# Nanobody design against a DUF952 domain-containing protein

The target is a DUF952 domain-containing protein from sordariomyceta.

Target sequence: MTSSHPPMPPYIYKILPSAPESPMPAALAASDLDRADGFIHTSTASVIPTTSRLFFSAAPALWILKLSTTALARDGARCLWEGPQGCVHVYAADAGLVSLGAANVVDVMRFVRREEEPWEEVFGKEDARAWLVDA

Starting nanobody, numbered sequentially along the chain: DVQLVESGGGLVQPGGSLRLSCAASGDIVHFNLMGWYRQAPGKQRELVATIIFEGITNYADSVKGRFTISRDNAKNTVYLQMNSLRPEDTAVYYCNARTRDRFRGFQEYWGQGTLVTVSS

Computed backbone of the complex, before any changes:
């Protein structure tokens, strides 16, 4: 693929359909899908609503991890623009999976939707927009 | 490419049960979301049930308590156990799956459908 991509933003986001361990440990358990695919699925702030609608419509609650791309890069992770706009795949420096945890997760926010409420409406509210930043 | 193949449809009396299966080709494709939709003659296709890779489920109100969706991630297969069937459950049932392909991004697949008829 020969395309021009924007600089990697300071934050990217991981969608979890279950509450992460709290307080944030050194290493969270990898999601089953990330383990199966061999990389961490993440998103820029701007595509969190669409991604939640398309892939997490069955979930009544989501926990969003805010990840520091600087912290990930410091540990040798490679953040790659793969797939549609706003998709970032995070690869370990070696053959395993990147460990998400206290070293690279800077914040966590829980979002809850009513049955029938689309995720895009939840993420359109002011508190969600203020928290989901790309810059 | 990925193909979804439904099976398990048929004719059953009211109050009976059927189990639908939907098997996907392509062992390198992991589906973020799988589900069942149905379409009765003259009606729009409607959601029946969905399930994410991690096992969280969602059901249409009309089937809650009667239908159970499950999946076997190792086999890329989704099932729908339909109990206490009613004539209004008569429809063609379609398997649906959504995935994020590493190179092509969002992909959505539909099966060709399996007919369920609930009649005396």
């Amino acid at each position: 693929m020969t395309s021009s991509h924007p600089p990697m933003p300071p934050y990217i986001y991981k969608i979890l359909p279950s509450a992460p361990e709290s307080p944030m440990p050194a290493a969270l358990a990898a999601s089953d899908l990330d383990r199966a695919d061999g990389f961490i699925h993440t998103s820029t702030a701007s595509v969190i609503p669409t991604t939640s609608r398309l892939f997490f419509s069955a979930a009544p609650a989501l926990w969003i991890l805010k990840l520091s791309t600087t912290a990930l890069a410091r540990d040798g992770a490679r953040c790659l623009w793969e797939g549609p706009q706003g998709c970032v795949h995070v690869y370990a420096a070696d053959a395993g999976l990147v460990s998400l945890g206290a070293a690279n997760v800077v914040d966590v926010m829980r979002f809850v939707r009513r049955e029938e409420e689309p995720w895009e409406e939840v993420f359109g509210k002011e508190d969600a927009r203020a928290w989901l930043v790309d810059a | 490419d990925v193909q979804l193949v439904e099976s398990g449809g048929g004719l059953v009396q009211p109050g009976g049960s059927l189990r639908l299966s939907c098997a996907a080709s392509g062992d390198i494709v992991h589906f973020n979301l799988m589900g069942w939709y149905r379409q009765a003659p003259g009606k729009q296709r409607e959601l029946v049930a969905t399930i994410i890779f991690e096992g969280i489920t969602n059901y249409a109100d009309s089937v809650k308590g009667r239908f159970t969706i499950s999946r076997d991630n190792a086999k890329n297969t989704v099932y729908l156990q339909m109990n206490s069937l009613r004539p209004e459950d008569t429809a063609v049932y379609y398997c649906n799956a959504r995935t994020r392909d590493r190179f092509r991004g969002f992909q959505e697949y539909w099966g060709q459908g399996t007919l369920v008829t609930v009649s005396s």

All structures and binding effects described here are computational predictions, not measurements.

## CDR1 and the aromatic contacts

Round 1 tries L33S in CDR1, where binder L33 only grazes target L54, F55, S57 and A58. Carrying L33S, the modelled complex appears far less stable than the incumbent, which is the starting design. The variant has no reliable pose. Serine may be too polar for a spot beside target L54 and F55.

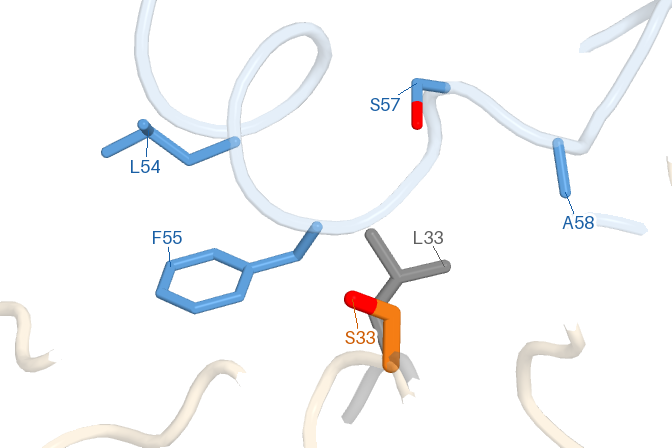
L33S overlaid on the incumbent's pose near target L54, F55, S57 and A58, with the old side chain gray, the new one orange and target residues blue. Dashes in these pictures mark polar contacts in a single prediction; the text counts only contacts that most of the models share.

Round 2 replaces the same lightly engaged leucine with tryptophan. L33W leaves the binder's predicted hold on the target far looser than the incumbent's. Again the binder cannot be placed with confidence. Tryptophan is hydrophobic, but its double ring is probably too bulky here.

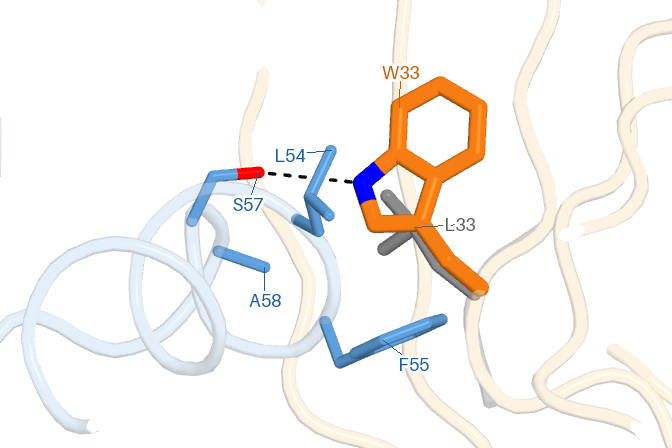
L33W with target L54, F55, S57 and A58.

Round 3 tests N32F/F53I. Binder N32 in CDR1 rests against target F55, and binder F53 in CDR2 lies on target D32, L33 and A36. Predicted binding after the pair is far worse than that of the incumbent. No dependable pose emerges, and this round alone cannot separate the two substitutions.

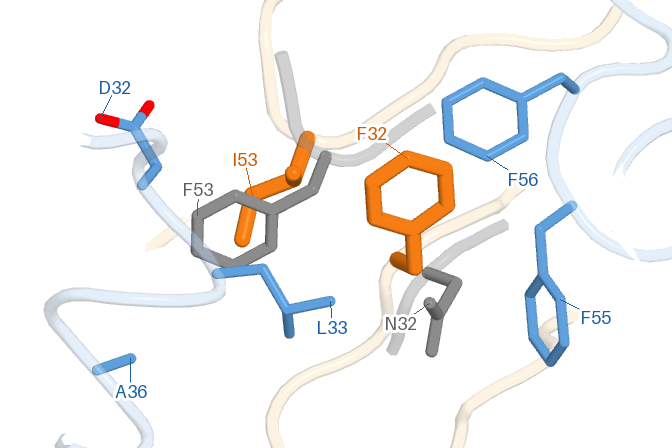
N32F/F53I with target D32, L33, A36, F55 and F56.

Round 4 makes F106L in CDR3, where the binder's ring contacts target L54 and F55. With this substitution, the computed complex appears much less stable than the incumbent. The pose is uncertain, but the starting design may depend on the ring's broad surface to cover these two hydrophobic residues.

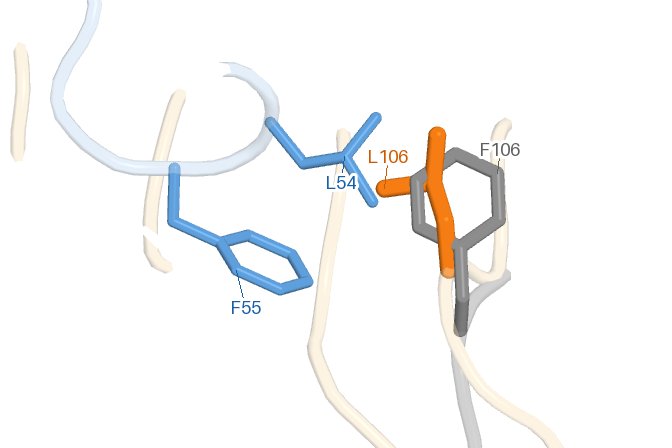
F106L overlaid on the incumbent's pose near target L54 and F55.

Round 5 tests F53I alone, removing the binder ring that meets target D32, L33 and A36. It leaves the predicted grip much looser than the incumbent's, with no trustworthy pose. A branched isoleucine probably cannot cover this helical patch as a flat ring does. F53I is enough to account for round 3, so the effect of N32F remains unknown.

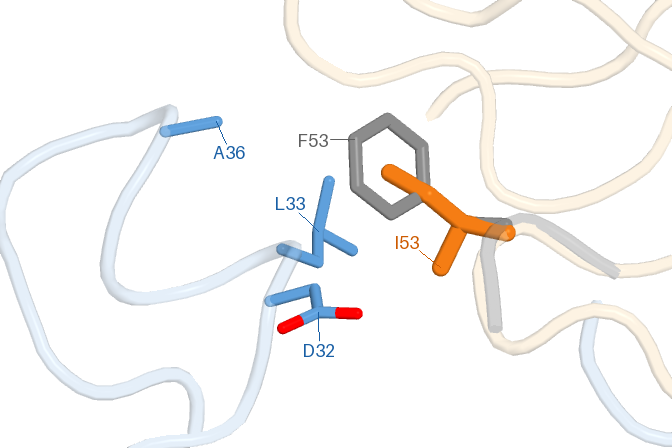
F53I overlaid on the incumbent's pose near target D32, L33 and A36.

## CDR3 and the site beside target F55

Round 6 combines R100K/G105L. Binder R100 lies against target F55 and C87, while binder G105 just brushes target G83 and P84. Binding is predicted to be far worse than the incumbent's, and the variant finds no convincing pose. Leucine might crowd the loop or restrict a backbone that needs glycine, or lysine might fit poorly, but neither change is tested alone.

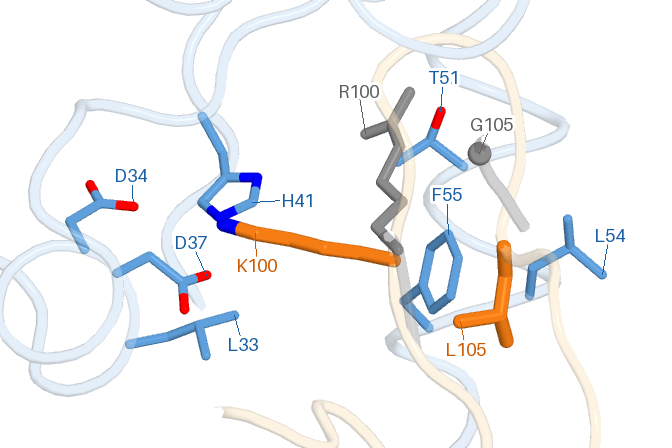
R100K/G105L overlaid on the incumbent's pose, with target residues including H41, T51, L54 and F55.

Round 7 tries R100Y, replacing the arginine that touches target F55 and C87. Carrying it, the modelled complex appears more stable than the incumbent, and the variant takes its place. Binder Y100 hydrogen-bonds to target T51 and contacts target L54, F55, P84 and C87. The wider packing and the removal of a positive charge may both help. Elsewhere, binder L33, I52 and E54 gain contacts with target F55, F56 and D32 respectively, while a few others go, including the salt bridge from binder K64 to target E115.

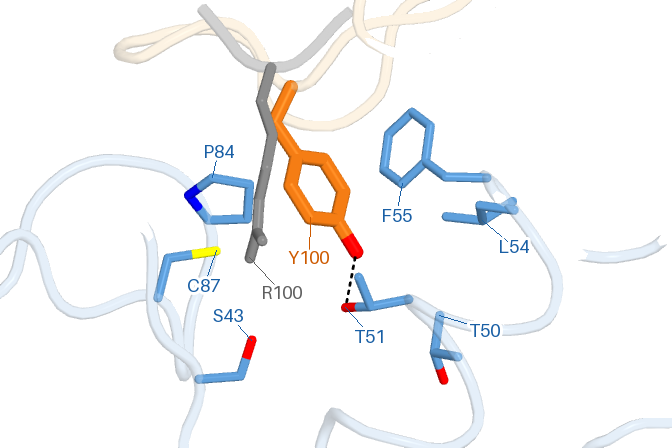
R100Y with target T51, L54, F55, P84 and C87 among the residues shown.

Round 8 makes R98A/Y100D. Binder R98 touches target F55 and hydrogen-bonds to the backbone of target L54, and binder Y100 holds the contacts just described. The pair leaves the predicted hold tighter than the incumbent's, and both substitutions are carried forward. Binder A98 still touches target F55. Binder D100 hydrogen-bonds to target H41 and H89 and sits against F55 and C87, while binder L47 and T50 now reach target A58. A carboxylate is a natural partner for histidines, and alanine may relieve crowding, but the gain belongs to the pair.

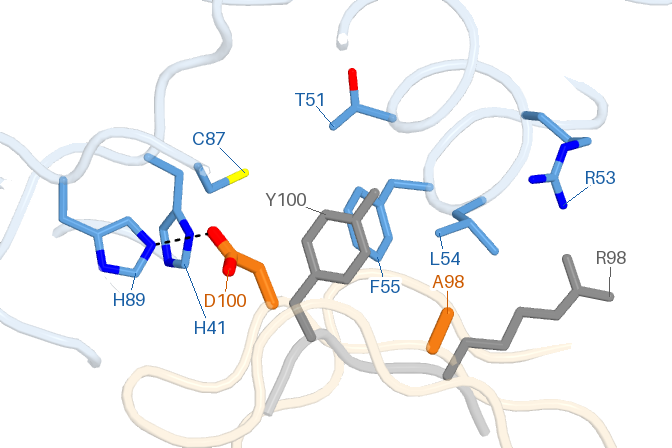
R98A/Y100D with target H41, L54, F55, C87 and H89 among the residues shown.

## CDR2, CDR1 and the surfaces they share

Round 9 tries F53Y on the binder ring facing target D32, L33 and A36. Predicted binding is on par with that of the incumbent, which stays. Tyrosine touches the same residues, and its hydroxyl finds no hydrogen-bond partner on the target. Together with F53I, this suggests that the ring is what matters.

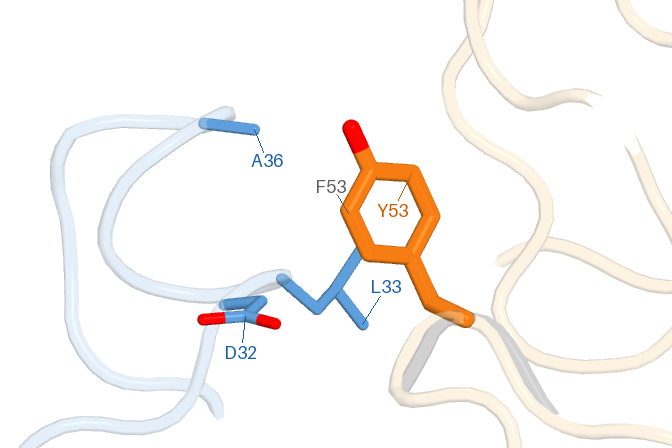
F53Y with target D32, L33 and A36.

Round 10 tests F53Y/N58L, changing that same ring along with binder N58, which touches target A58. With both, the computed complex appears less stable than the incumbent. Binder Y53 keeps the ring's contacts, and binder L58 meets target A58 and E115. However, binder L47 and T50 lose target A58, and binder D61 loses a backbone hydrogen bond to target E115. Since F53Y alone is neutral, N58L is the likely cause, perhaps because a leucine next to a charged glutamate displaces this edge of the interface.

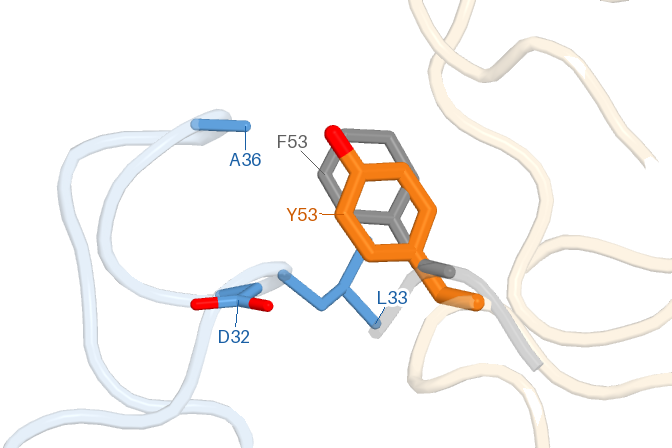
The F53Y substitution of round 10 with target D32, L33 and A36.

Round 11 makes N32I, where binder N32 now contacts target L33 and F55. The predicted hold stays about as it was, and the incumbent is kept. Isoleucine touches the same two residues, but binder D100 loses its packing against target F55 and C87, and binder R102 loses a backbone hydrogen bond to target G83. Any benefit from the more hydrophobic side chain may be offset in CDR3.

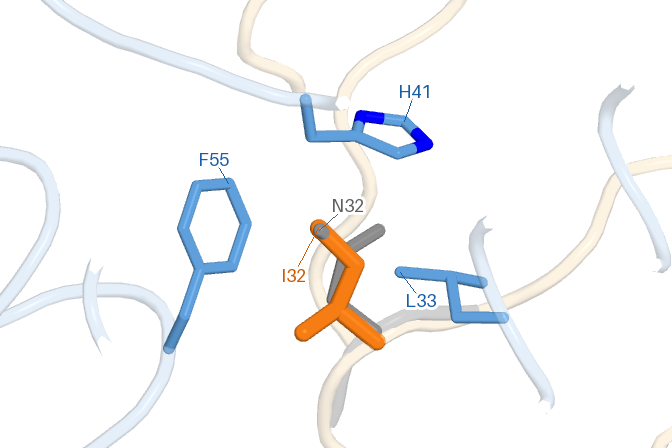
N32I with target L33, H41 and F55.

Round 12 tries L33A, shortening the binder leucine that now lies against target F55. Binding is predicted to be better than the incumbent's, so the variant becomes the new incumbent. Alanine keeps the F55 contact. Binder Y37 gains a hydrogen bond to target S57, binder N58 reaches target A59, and binder H30 regains target L33. A small nonpolar side chain may let the surfaces settle closer. That would fit the results with polar serine and bulky tryptophan, although those come from the starting design.

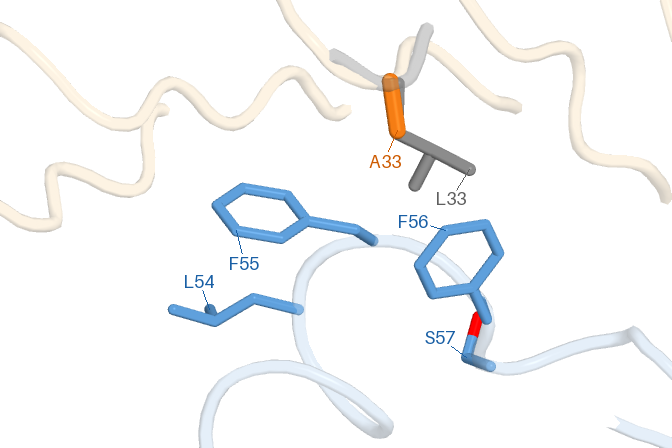
L33A with target L54, F55, F56 and S57.

Round 13 tests N32H at the binder asparagine that meets target L33 and F55. Carrying it, the modelled complex appears less stable than the incumbent. Histidine keeps both contacts and adds a hydrogen bond to target H41, and binder R102 reaches target Y91, while binder D100 loses target F55. Isoleucine also costs that contact without a penalty, so the contacts do not explain the drop. The ring may disturb the pairing of binder D100 with target H41.

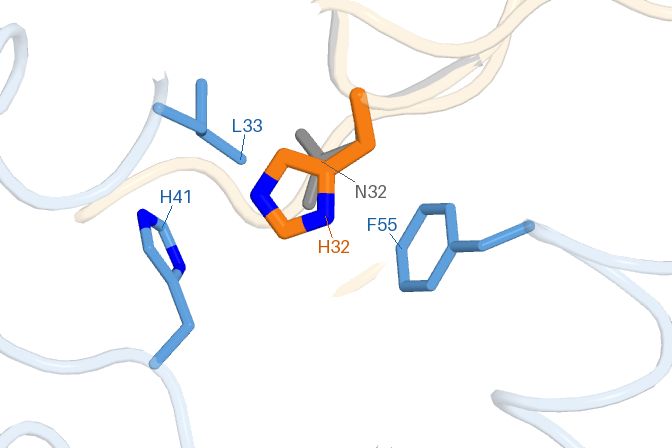
N32H with target L33, H41 and F55.

## Target S31 to D37 and the CDR3 contact patch

Round 14 makes E54D in CDR2. Binder E54 hydrogen-bonds to target S31 and to the backbone of target D32 and L33. The substitution leaves the predicted grip essentially unchanged, and the incumbent stays. Aspartate keeps the backbone bonds but only rests against S31, and its charge lies close to that of target D32. The backbone bonds, which either acid can make, are probably the main contribution.

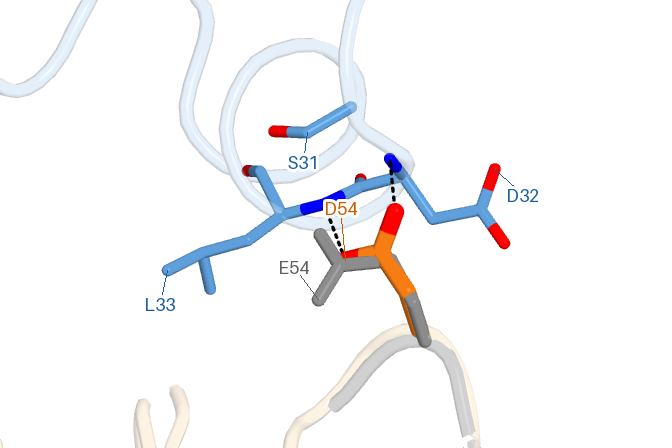
E54D with target S31, D32 and L33.

Round 15 tries H30R in CDR1, where binder H30 touches target L33 and A36 and hydrogen-bonds to target D37. Predicted binding is level with that of the incumbent, which is retained. Arginine keeps the packing, forms a salt bridge with D37 and hydrogen-bonds to the backbone of A36. The cost of ordering and desolvating a long charged side chain may cancel these gains.

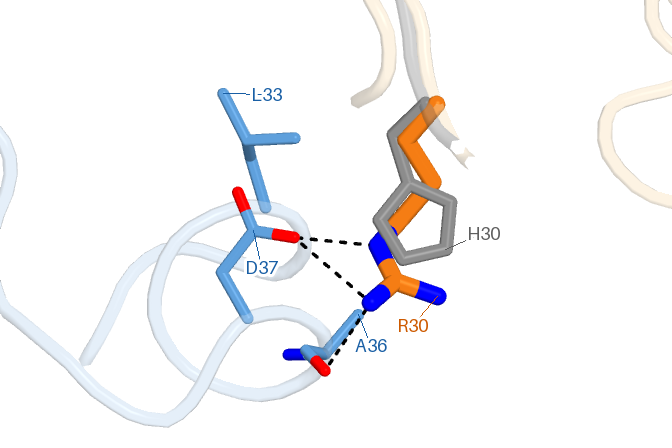
H30R with target L33, A36 and D37.

Round 16 combines H30R/F53Y/E54D/F106L. Binder H30, F53 and E54 contact the target stretch from S31 to D37 as before. Binder F106 now lies against target V47, T51, L54, F55 and C87, with a backbone hydrogen bond to target Q85. With all four substitutions, the computed complex appears more stable than the incumbent, and the variant replaces it. Binder R30, Y53 and D54 repeat the contacts they make singly. Binder L106 gives up target V47, keeps the rest and also packs against Q85.

No single substitution can take the credit. The first three are neutral alone, and F106L is strongly unfavorable in the starting design. The altered CDR3 may now accommodate leucine, but the contacts do not explain the combined gain.

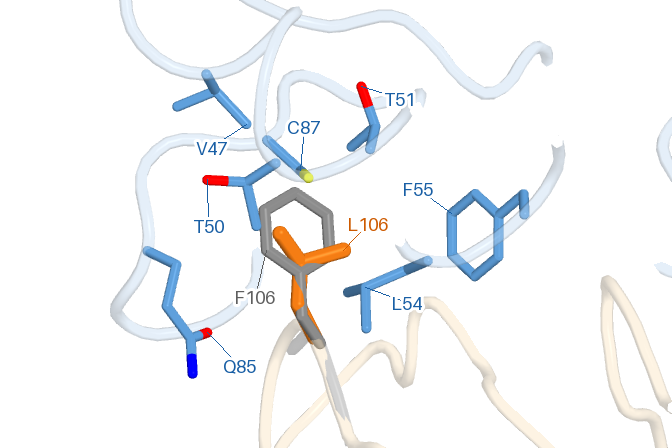
The F106L substitution of round 16 with target V47, T51, L54, F55, Q85 and C87 among the residues shown.

## What the target wants from a binder

The best design is the round 16 variant, which carries H30R/L33A/F53Y/E54D/R98A/R100D/F106L relative to the start. It has a confidently modelled interface and is predicted to bind far better than the starting nanobody.

Final sequence: DVQLVESGGGLVQPGGSLRLSCAASGDIVRFNAMGWYRQAPGKQRELVATIIYDGITNYADSVKGRFTISRDNAKNTVYLQMNSLRPEDTAVYYCNAATDDRFRGLQEYWGQGTLVTVSS

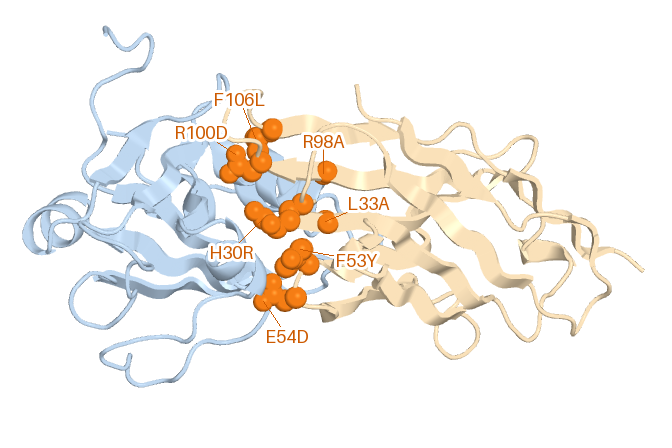
The whole final complex, with the target pale blue, the binder pale orange and the side chains that differ from the start as orange spheres.

The predictions favor a binder that surrounds target F55 and its neighbor L54 without crowding them. Binder N32, A33, A98, D100 and L106 all touch F55. Position 33 does best with a small nonpolar side chain, and position 32 accepts asparagine or isoleucine. Aspartate at 100, tested together with alanine at 98, supplies hydrogen bonds to target H41 and H89. Position 106 is hydrophobic, with leucine favored only alongside other changes.

Along target S31 to D37, the predictions favor an aromatic ring at binder 53, an acid at 54 to bond with the target backbone, and histidine or arginine at 30 facing target D37. Around the rim, binder Y37, L47, T50 and N58 meet target S57 to A59, and binder I52 and I56 cover target P17. Binder R102 and E108 form salt bridges with target E82 and R53. Apart from N58, these rim positions are untested.

The predictions argue against serine or tryptophan at binder 33, isoleucine at 53, histidine at 32, leucine at 58 and the R100K/G105L pair. They also caution against judging a substitution by its added hydrogen bonds or salt bridges alone, or assuming that its effect carries over from one design to another.